Scientist: The target is a bacterial CopZ zinc binding domain-containing protein, possibly just one domain of it: MTTPCECSPTESATCGLNTPRRQTVSCPVCGASGKRVGLQTVKALVSISLRQVQGSSFWFCRSQHCPVVYFAADNGQTLTVDQIRERVYQKEPERPDVLVCYCFQYRVGDIQQASPEARAAVIADIKAGIAADQCACDVRNPQGSCCLGNVQQVAKQVKLT

The starting design is a 77-residue minibinder: GYEEEADRFLESQPYSEEDKKEARFWMRYFIRRFRRLERKHPGKSRKELFRLLQEQGTFPLSEMFPEAYEALARILQ

How does it sit on the target?

Colleague: Every structure and outcome here is a computed prediction, and none comes from an experiment. The binder lays its second helix across the target. Its Glu18 and Asp19 meet target Arg51, and its Glu22 forms a salt bridge with target Lys43. Binder Phe25, Trp26 and Tyr29 cover a patch around target Gln40, Lys43 and Val139.

Farther along, binder Leu37, Lys40 and His41 gather around Asp133 in a target loop, joined by Gln56 from the binder's third helix. Binder Phe59 and Pro60 rest on target Ala44, and binder Met64 on target Leu50.

Scientist: Call the best design so far the parent. What does Phe59→Arg do, in the loop before the binder's fourth helix?

Colleague: It is predicted to be beneficial. Phenylalanine lies against target Ala44 and Arg85. Arginine stays against Arg85 and donates a hydrogen bond to the backbone of Ala44. That bond plausibly outweighs the cost of bringing two positive charges together. This design becomes the parent.

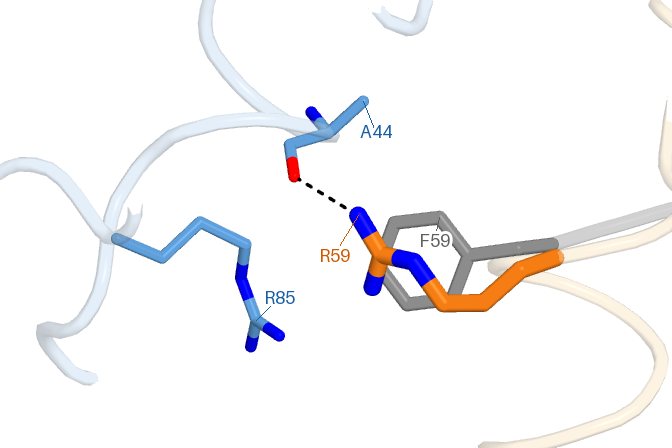
Phe59→Arg beside target Ala44 and Arg85, with the old side chain gray, the new one orange and target residues blue. Dashes in these pictures mark polar contacts in a single prediction; the text follows the consensus of the predictions, so the two can differ.

Scientist: And Gly57→Phe, in the same loop?

Colleague: A large predicted loss. Glycine only grazes target Arg140. The ring reaches target Ala136 and Val139, but binder Trp26 loses Val139, and binder Arg59 and Pro60 both let go of target Ala44. The bulk seems to displace its neighbours, so glycine stays.

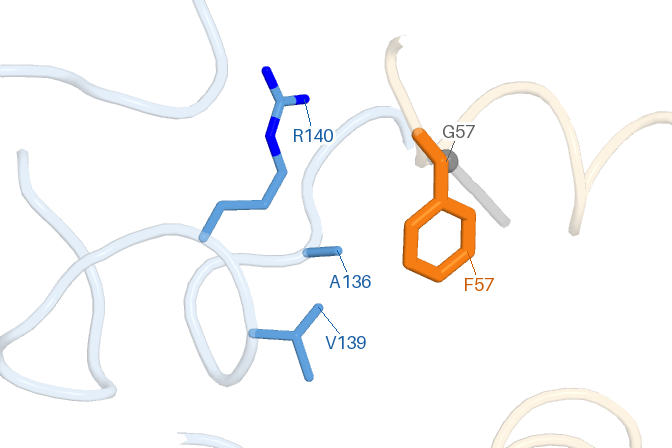
Gly57→Phe with target Ala136, Val139 and Arg140.

Scientist: What about Arg28→Tyr in the second helix together with Glu55→Arg in the third?

Colleague: The pair is predicted to boost binding, and both are carried forward. The contacts don't explain it: position 28 has no lasting contact either way, and position 55 just brushes target Gln134 and Arg140 before and after. Neither substitution can be credited alone.

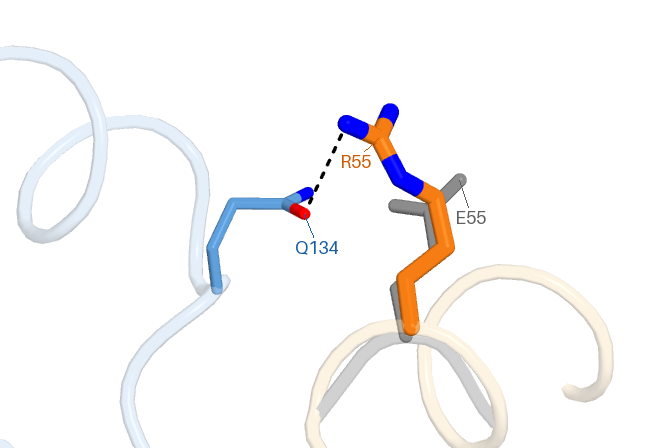
Glu55→Arg next to target Gln134.

Scientist: How does Gln56→Phe fare, in the third helix?

Colleague: It is predicted to be strongly deleterious. Glutamine fits against target Asp133 and Gln134 and hydrogen-bonds to the Asp133 backbone. Phenylalanine keeps the main-chain bond to target Arg140 but shifts onto Cys135 and Ala136, apparently a poor exchange for the amide's fit. The parent stands.

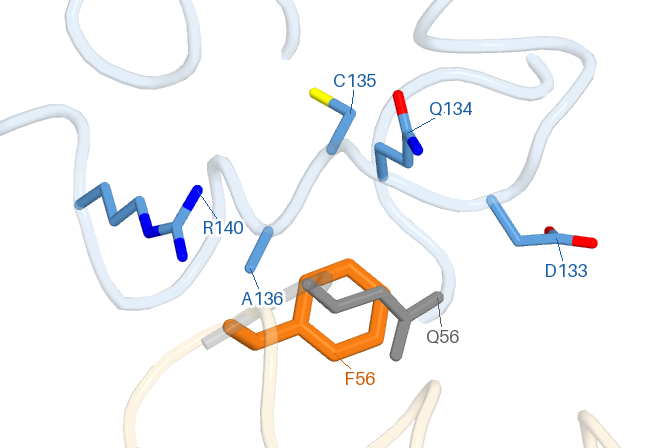
Gln56→Phe among target Asp133, Gln134, Cys135, Ala136 and Arg140.

Scientist: And Arg36→Lys, in the second helix?

Colleague: That is predicted to be neutral. Arginine has no settled partner in this parent, and lysine, with the same charge, only skims target Glu6. A salt bridge appears between binder Asp19 and target Arg51 without evident benefit, and arginine is retained.

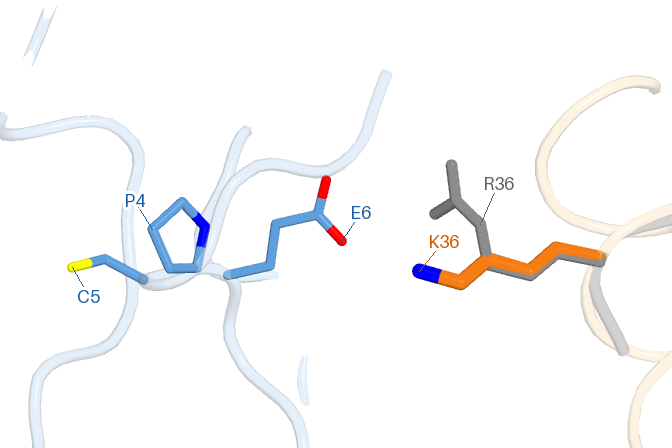
Arg36→Lys near target Pro4, Cys5 and Glu6.

Scientist: What does Gly57→Phe do now that the parent carries Tyr28 and Arg55?

Colleague: It is again predicted to diminish binding sharply. The ring settles on target Ala136 and Val139, and binder Arg33 gains a salt bridge to target Asp138. However, binder Arg59 loses target Ala44 and Arg85, and binder Pro60 also leaves Ala44. The design is set aside.

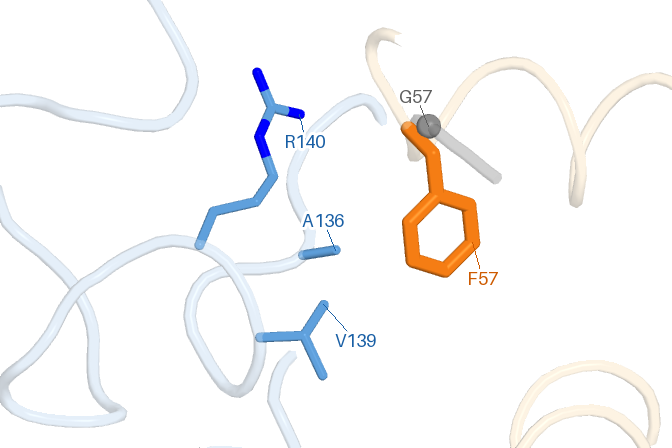
Gly57→Phe shown against target Ala136, Val139 and Arg140.

Scientist: How about His41→Tyr, in the loop after the second helix?

Colleague: The prediction is essentially unchanged, so histidine remains. Both side chains hydrogen-bond to target Asp133. Tyrosine also leans on that residue, while binder Gln56 stops doing so, and the two changes may cancel.

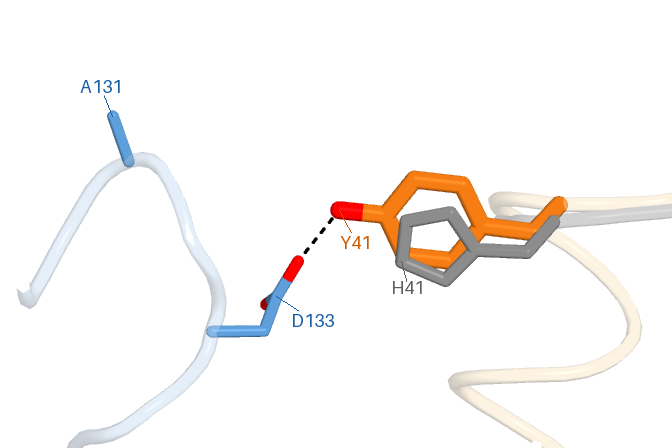
His41→Tyr with target Ala131 and Asp133.

Scientist: What happens with Tyr29→Lys, midway along the second helix?

Colleague: There is a large predicted loss, and tyrosine is kept. Its ring covers target Gln40, Asp138 and Val139, and it hydrogen-bonds to Asp138. The lysine design cannot be placed reliably on the target, so its contacts are unknown. Presumably a flexible charged chain cannot replace that broad surface, even near an aspartate.

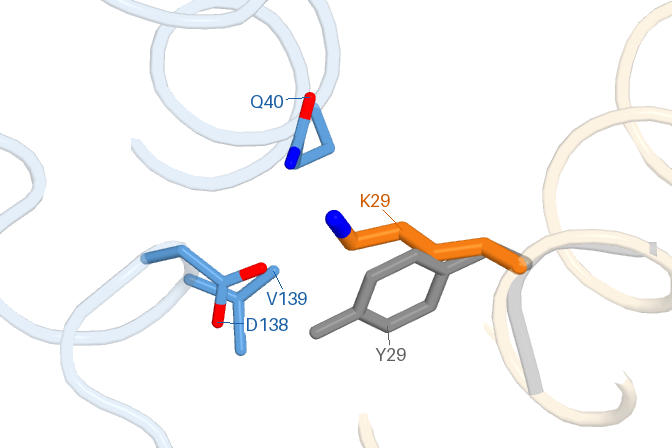
Tyr29→Lys laid onto the parent's pose, with target Gln40, Asp138 and Val139.

Scientist: And Glu22→Trp, earlier in that helix?

Colleague: It is predicted to be highly deleterious. Glutamate pairs with target Lys43 and rests against Leu50. Tryptophan is much larger and cannot form a salt bridge. Either could matter, but the modelled arrangement is too uncertain to say. The parent is unchanged.

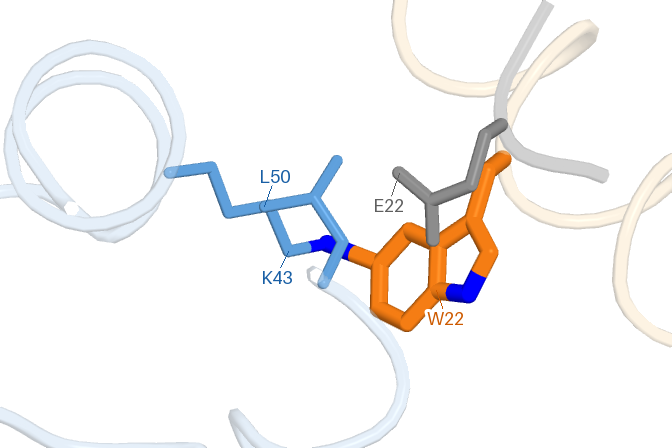
Glu22→Trp beside target Lys43 and Leu50.

Scientist: Back in the third helix, what does Gln56→His give?

Colleague: A large predicted loss, so it is dropped. Histidine preserves the contact with target Asp133 and both hydrogen bonds, and binder Asp19 and Arg33 even gain salt bridges. What disappears is the packing against target Gln134. This suggests that glutamine's shape matters, and that hydrogen bonding alone is insufficient.

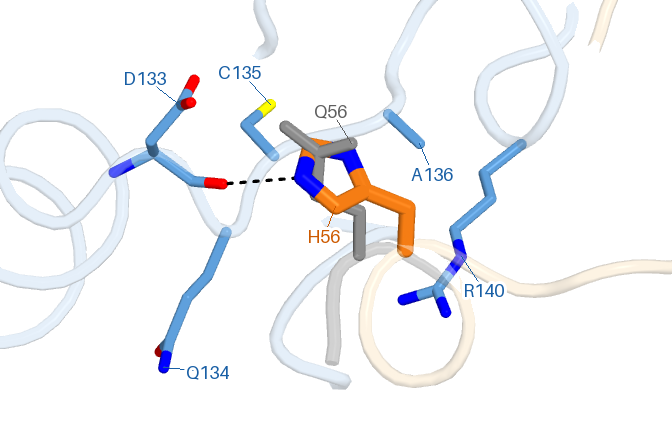
Gln56→His with target Asp133, Gln134, Cys135, Ala136 and Arg140.

Scientist: And Gln56→Tyr?

Colleague: Predicted binding falls steeply here too. Tyrosine leaves target Asp133 and Gln134 for Cys135 and Ala136, and hydrogen-bonds to Asp138. Binder Glu18 also loses its salt bridge with target Arg51. The new polar bond doesn't appear to compensate, and glutamine stays.

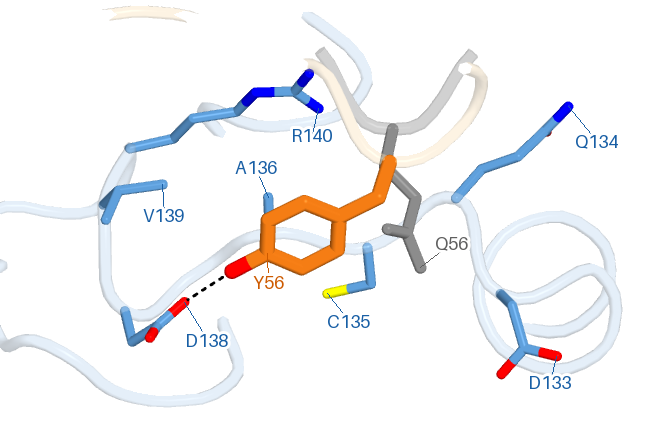
Gln56→Tyr along the target loop, including Asp133, Gln134, Cys135, Ala136 and Asp138.

Scientist: What about Glu22→Val, in the second helix?

Colleague: It is predicted to diminish binding greatly and is not adopted. Short, uncharged valine gives up the salt bridge to target Lys43 and hardly reaches Leo-free contact distance with target Leu50. Binder Asp19 picks up target Arg51, but that seems no replacement for glutamate's charge and length.

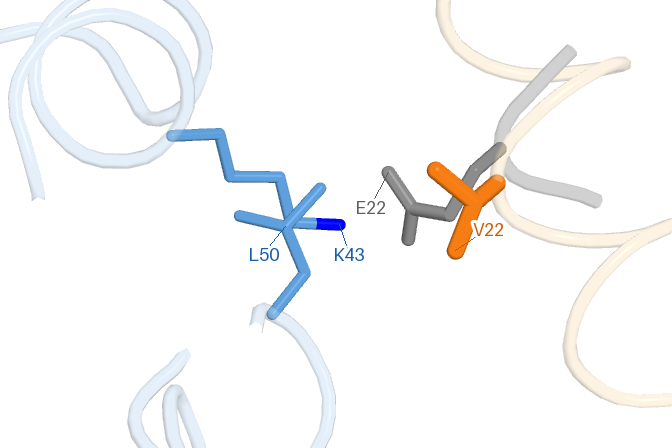
Glu22→Val with target Lys43 and Leu50.

Scientist: Suppose Lys21→Arg, in the second helix, is combined with Gln56→Phe?

Colleague: The combination is a large predicted loss, and neither is kept. Position 21 has no stable target contact with either side chain. Phenylalanine again abandons target Asp133 and Gln134, now for Cys135, Ala136 and Val139. Since it fares similarly alone, it is the likely cause.

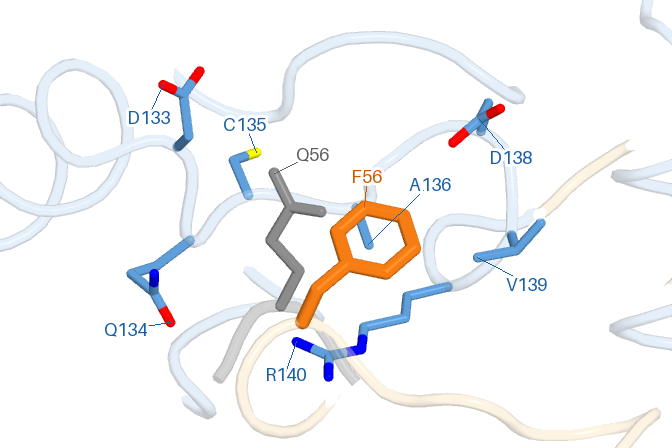
Gln56→Phe facing the target loop, including Asp133, Gln134, Cys135, Ala136 and Val139.

Scientist: How does Arg59→Val do, in the loop before the fourth helix?

Colleague: It is predicted to be deleterious. Valine loses the hydrogen bond to target Ala44 and the contact with Arg85, and merely grazes Val139. Binder Gln56 also stops nestling against target Asp133. The site seems to favor a long hydrogen-bond donor, and arginine remains.

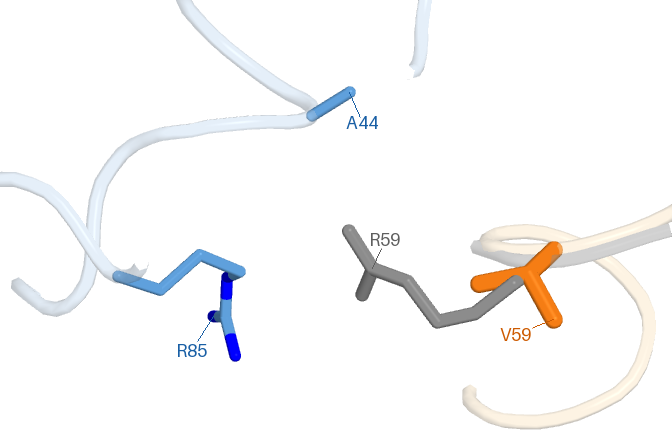
Arg59→Val beside target Ala44 and Arg85.

Scientist: And Gln54→Glu in the third helix, together with Gly57→Phe?

Colleague: A predicted loss, so the parent holds. Position 54 has no regular target partner before or after. The ring lies on target Val139, and binder Pro60 again loses target Ala44, despite new contacts from binder Asp19, Arg33 and Arg36. The drop is smaller than with Gly57→Phe alone, so Glu54 may soften it indirectly.

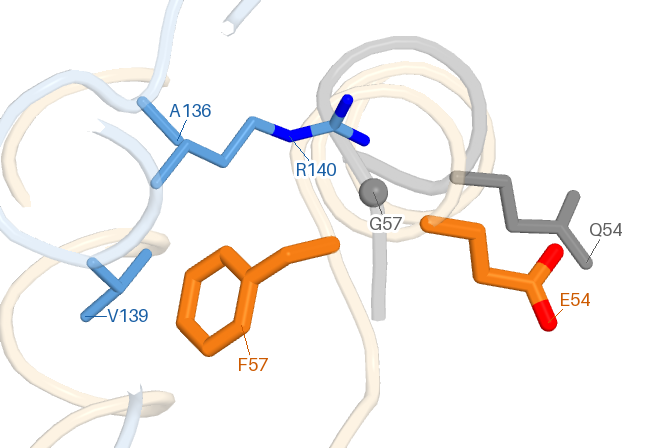
Gly57→Phe and Gln54→Glu with target Ala136, Val139 and Arg140.

Scientist: What does Arg55→Val do, in the third helix?

Colleague: It brings a predicted gain and gives the new parent. Where arginine only brushes target Gln134 and Arg140, valine sits against Gln134. Binder Gln56 shifts its packing from target Asp133 to Cys135, and binder Glu18 loses its salt bridge to target Arg51. A compact side chain may fit this loop better than a long, mobile one.

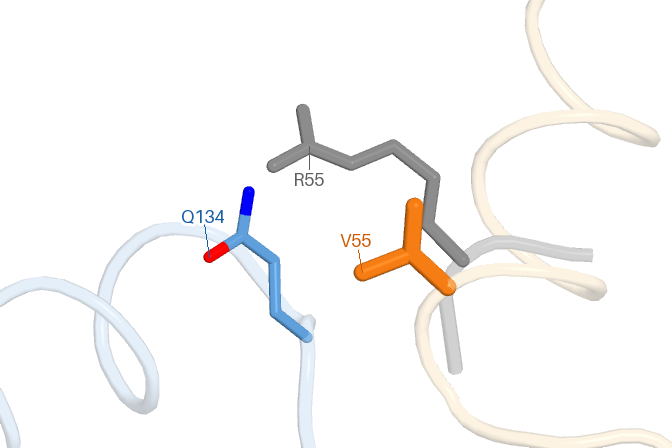
Arg55→Val next to target Gln134.

Scientist: How does Arg36→Lys fare in this parent?

Colleague: It is predicted to be neutral once more, and arginine stays. Here arginine forms a salt bridge with target Glu6, whereas lysine just skims target Pro4. That bridge therefore appears to contribute little.

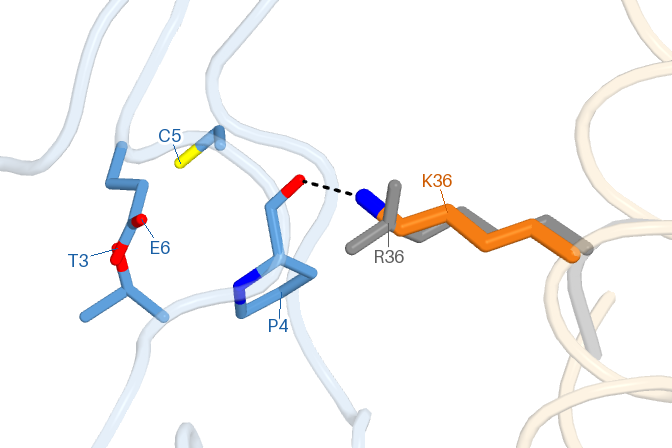
Arg36→Lys near target Thr3, Pro4, Cys5 and Glu6.

Scientist: And Glu22→Met, in the second helix?

Colleague: It is predicted to diminish binding, so glutamate is retained. Methionine lies against target Leu50 and Arg51 but cannot pair with Lys43. The loss is milder than valine's or tryptophan's, though against a different parent. A flexible chain may preserve the packing while still missing the charge.

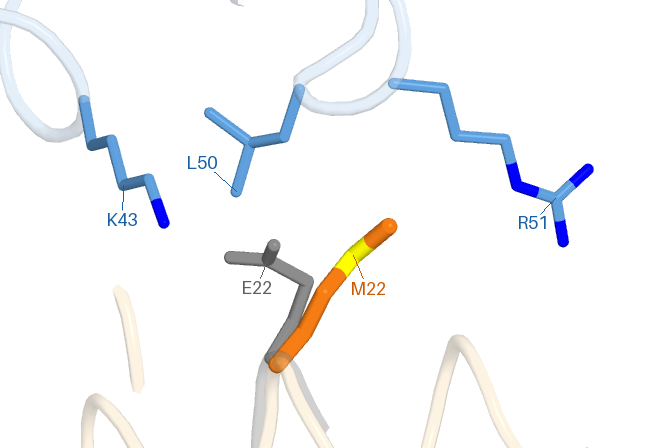
Glu22→Met with target Lys43, Leu50 and Arg51.

Scientist: Which design is best overall?

Colleague: The one carrying Arg28→Tyr, Glu55→Val and Phe59→Arg, a large predicted gain over the start: GYEEEADRFLESQPYSEEDKKEARFWMYYFIRRFRRLERKHPGKSRKELFRLLQVQGTRPLSEMFPEAYEALARILQ

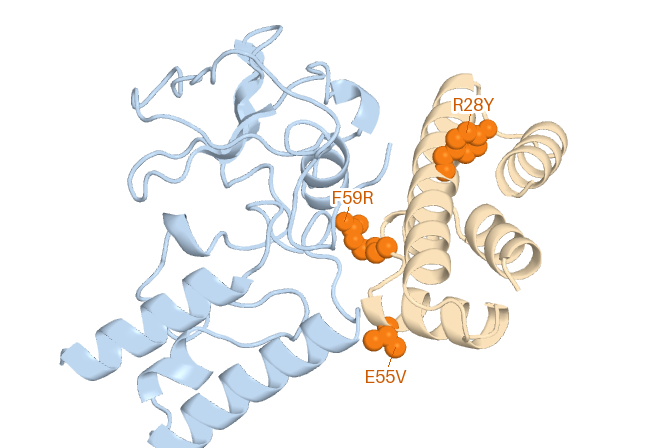
The whole final complex, with the target pale blue, the binder pale orange and the side chains that differ from the start as orange spheres.

Scientist: So what does this target want from a binder?

Colleague: The predictions favor an aromatic helix face, binder Phe25, Trp26 and Tyr29, over the patch formed by target Gln40, Lys43 and Val139, although only Tyr29 is probed by substitution. Beside it, they favor glutamate at binder position 22, which both pairs with target Lys43 and reaches Leu50.

At the target's Asp133 and Gln134, they favor glutamine at binder position 56 and compact valine at 55, while histidine or tyrosine can supply the hydrogen bond from 41. Glycine at 57 and arginine at 59 seem to keep the binder seated on target Ala44. Position 36 accepts either arginine or lysine.

They disfavor rings at binder position 56, phenylalanine at 57, lysine at 29, valine at 59 and hydrophobic replacements at 22. Extra salt bridges elsewhere rescue none of the designs that disturb these central contacts.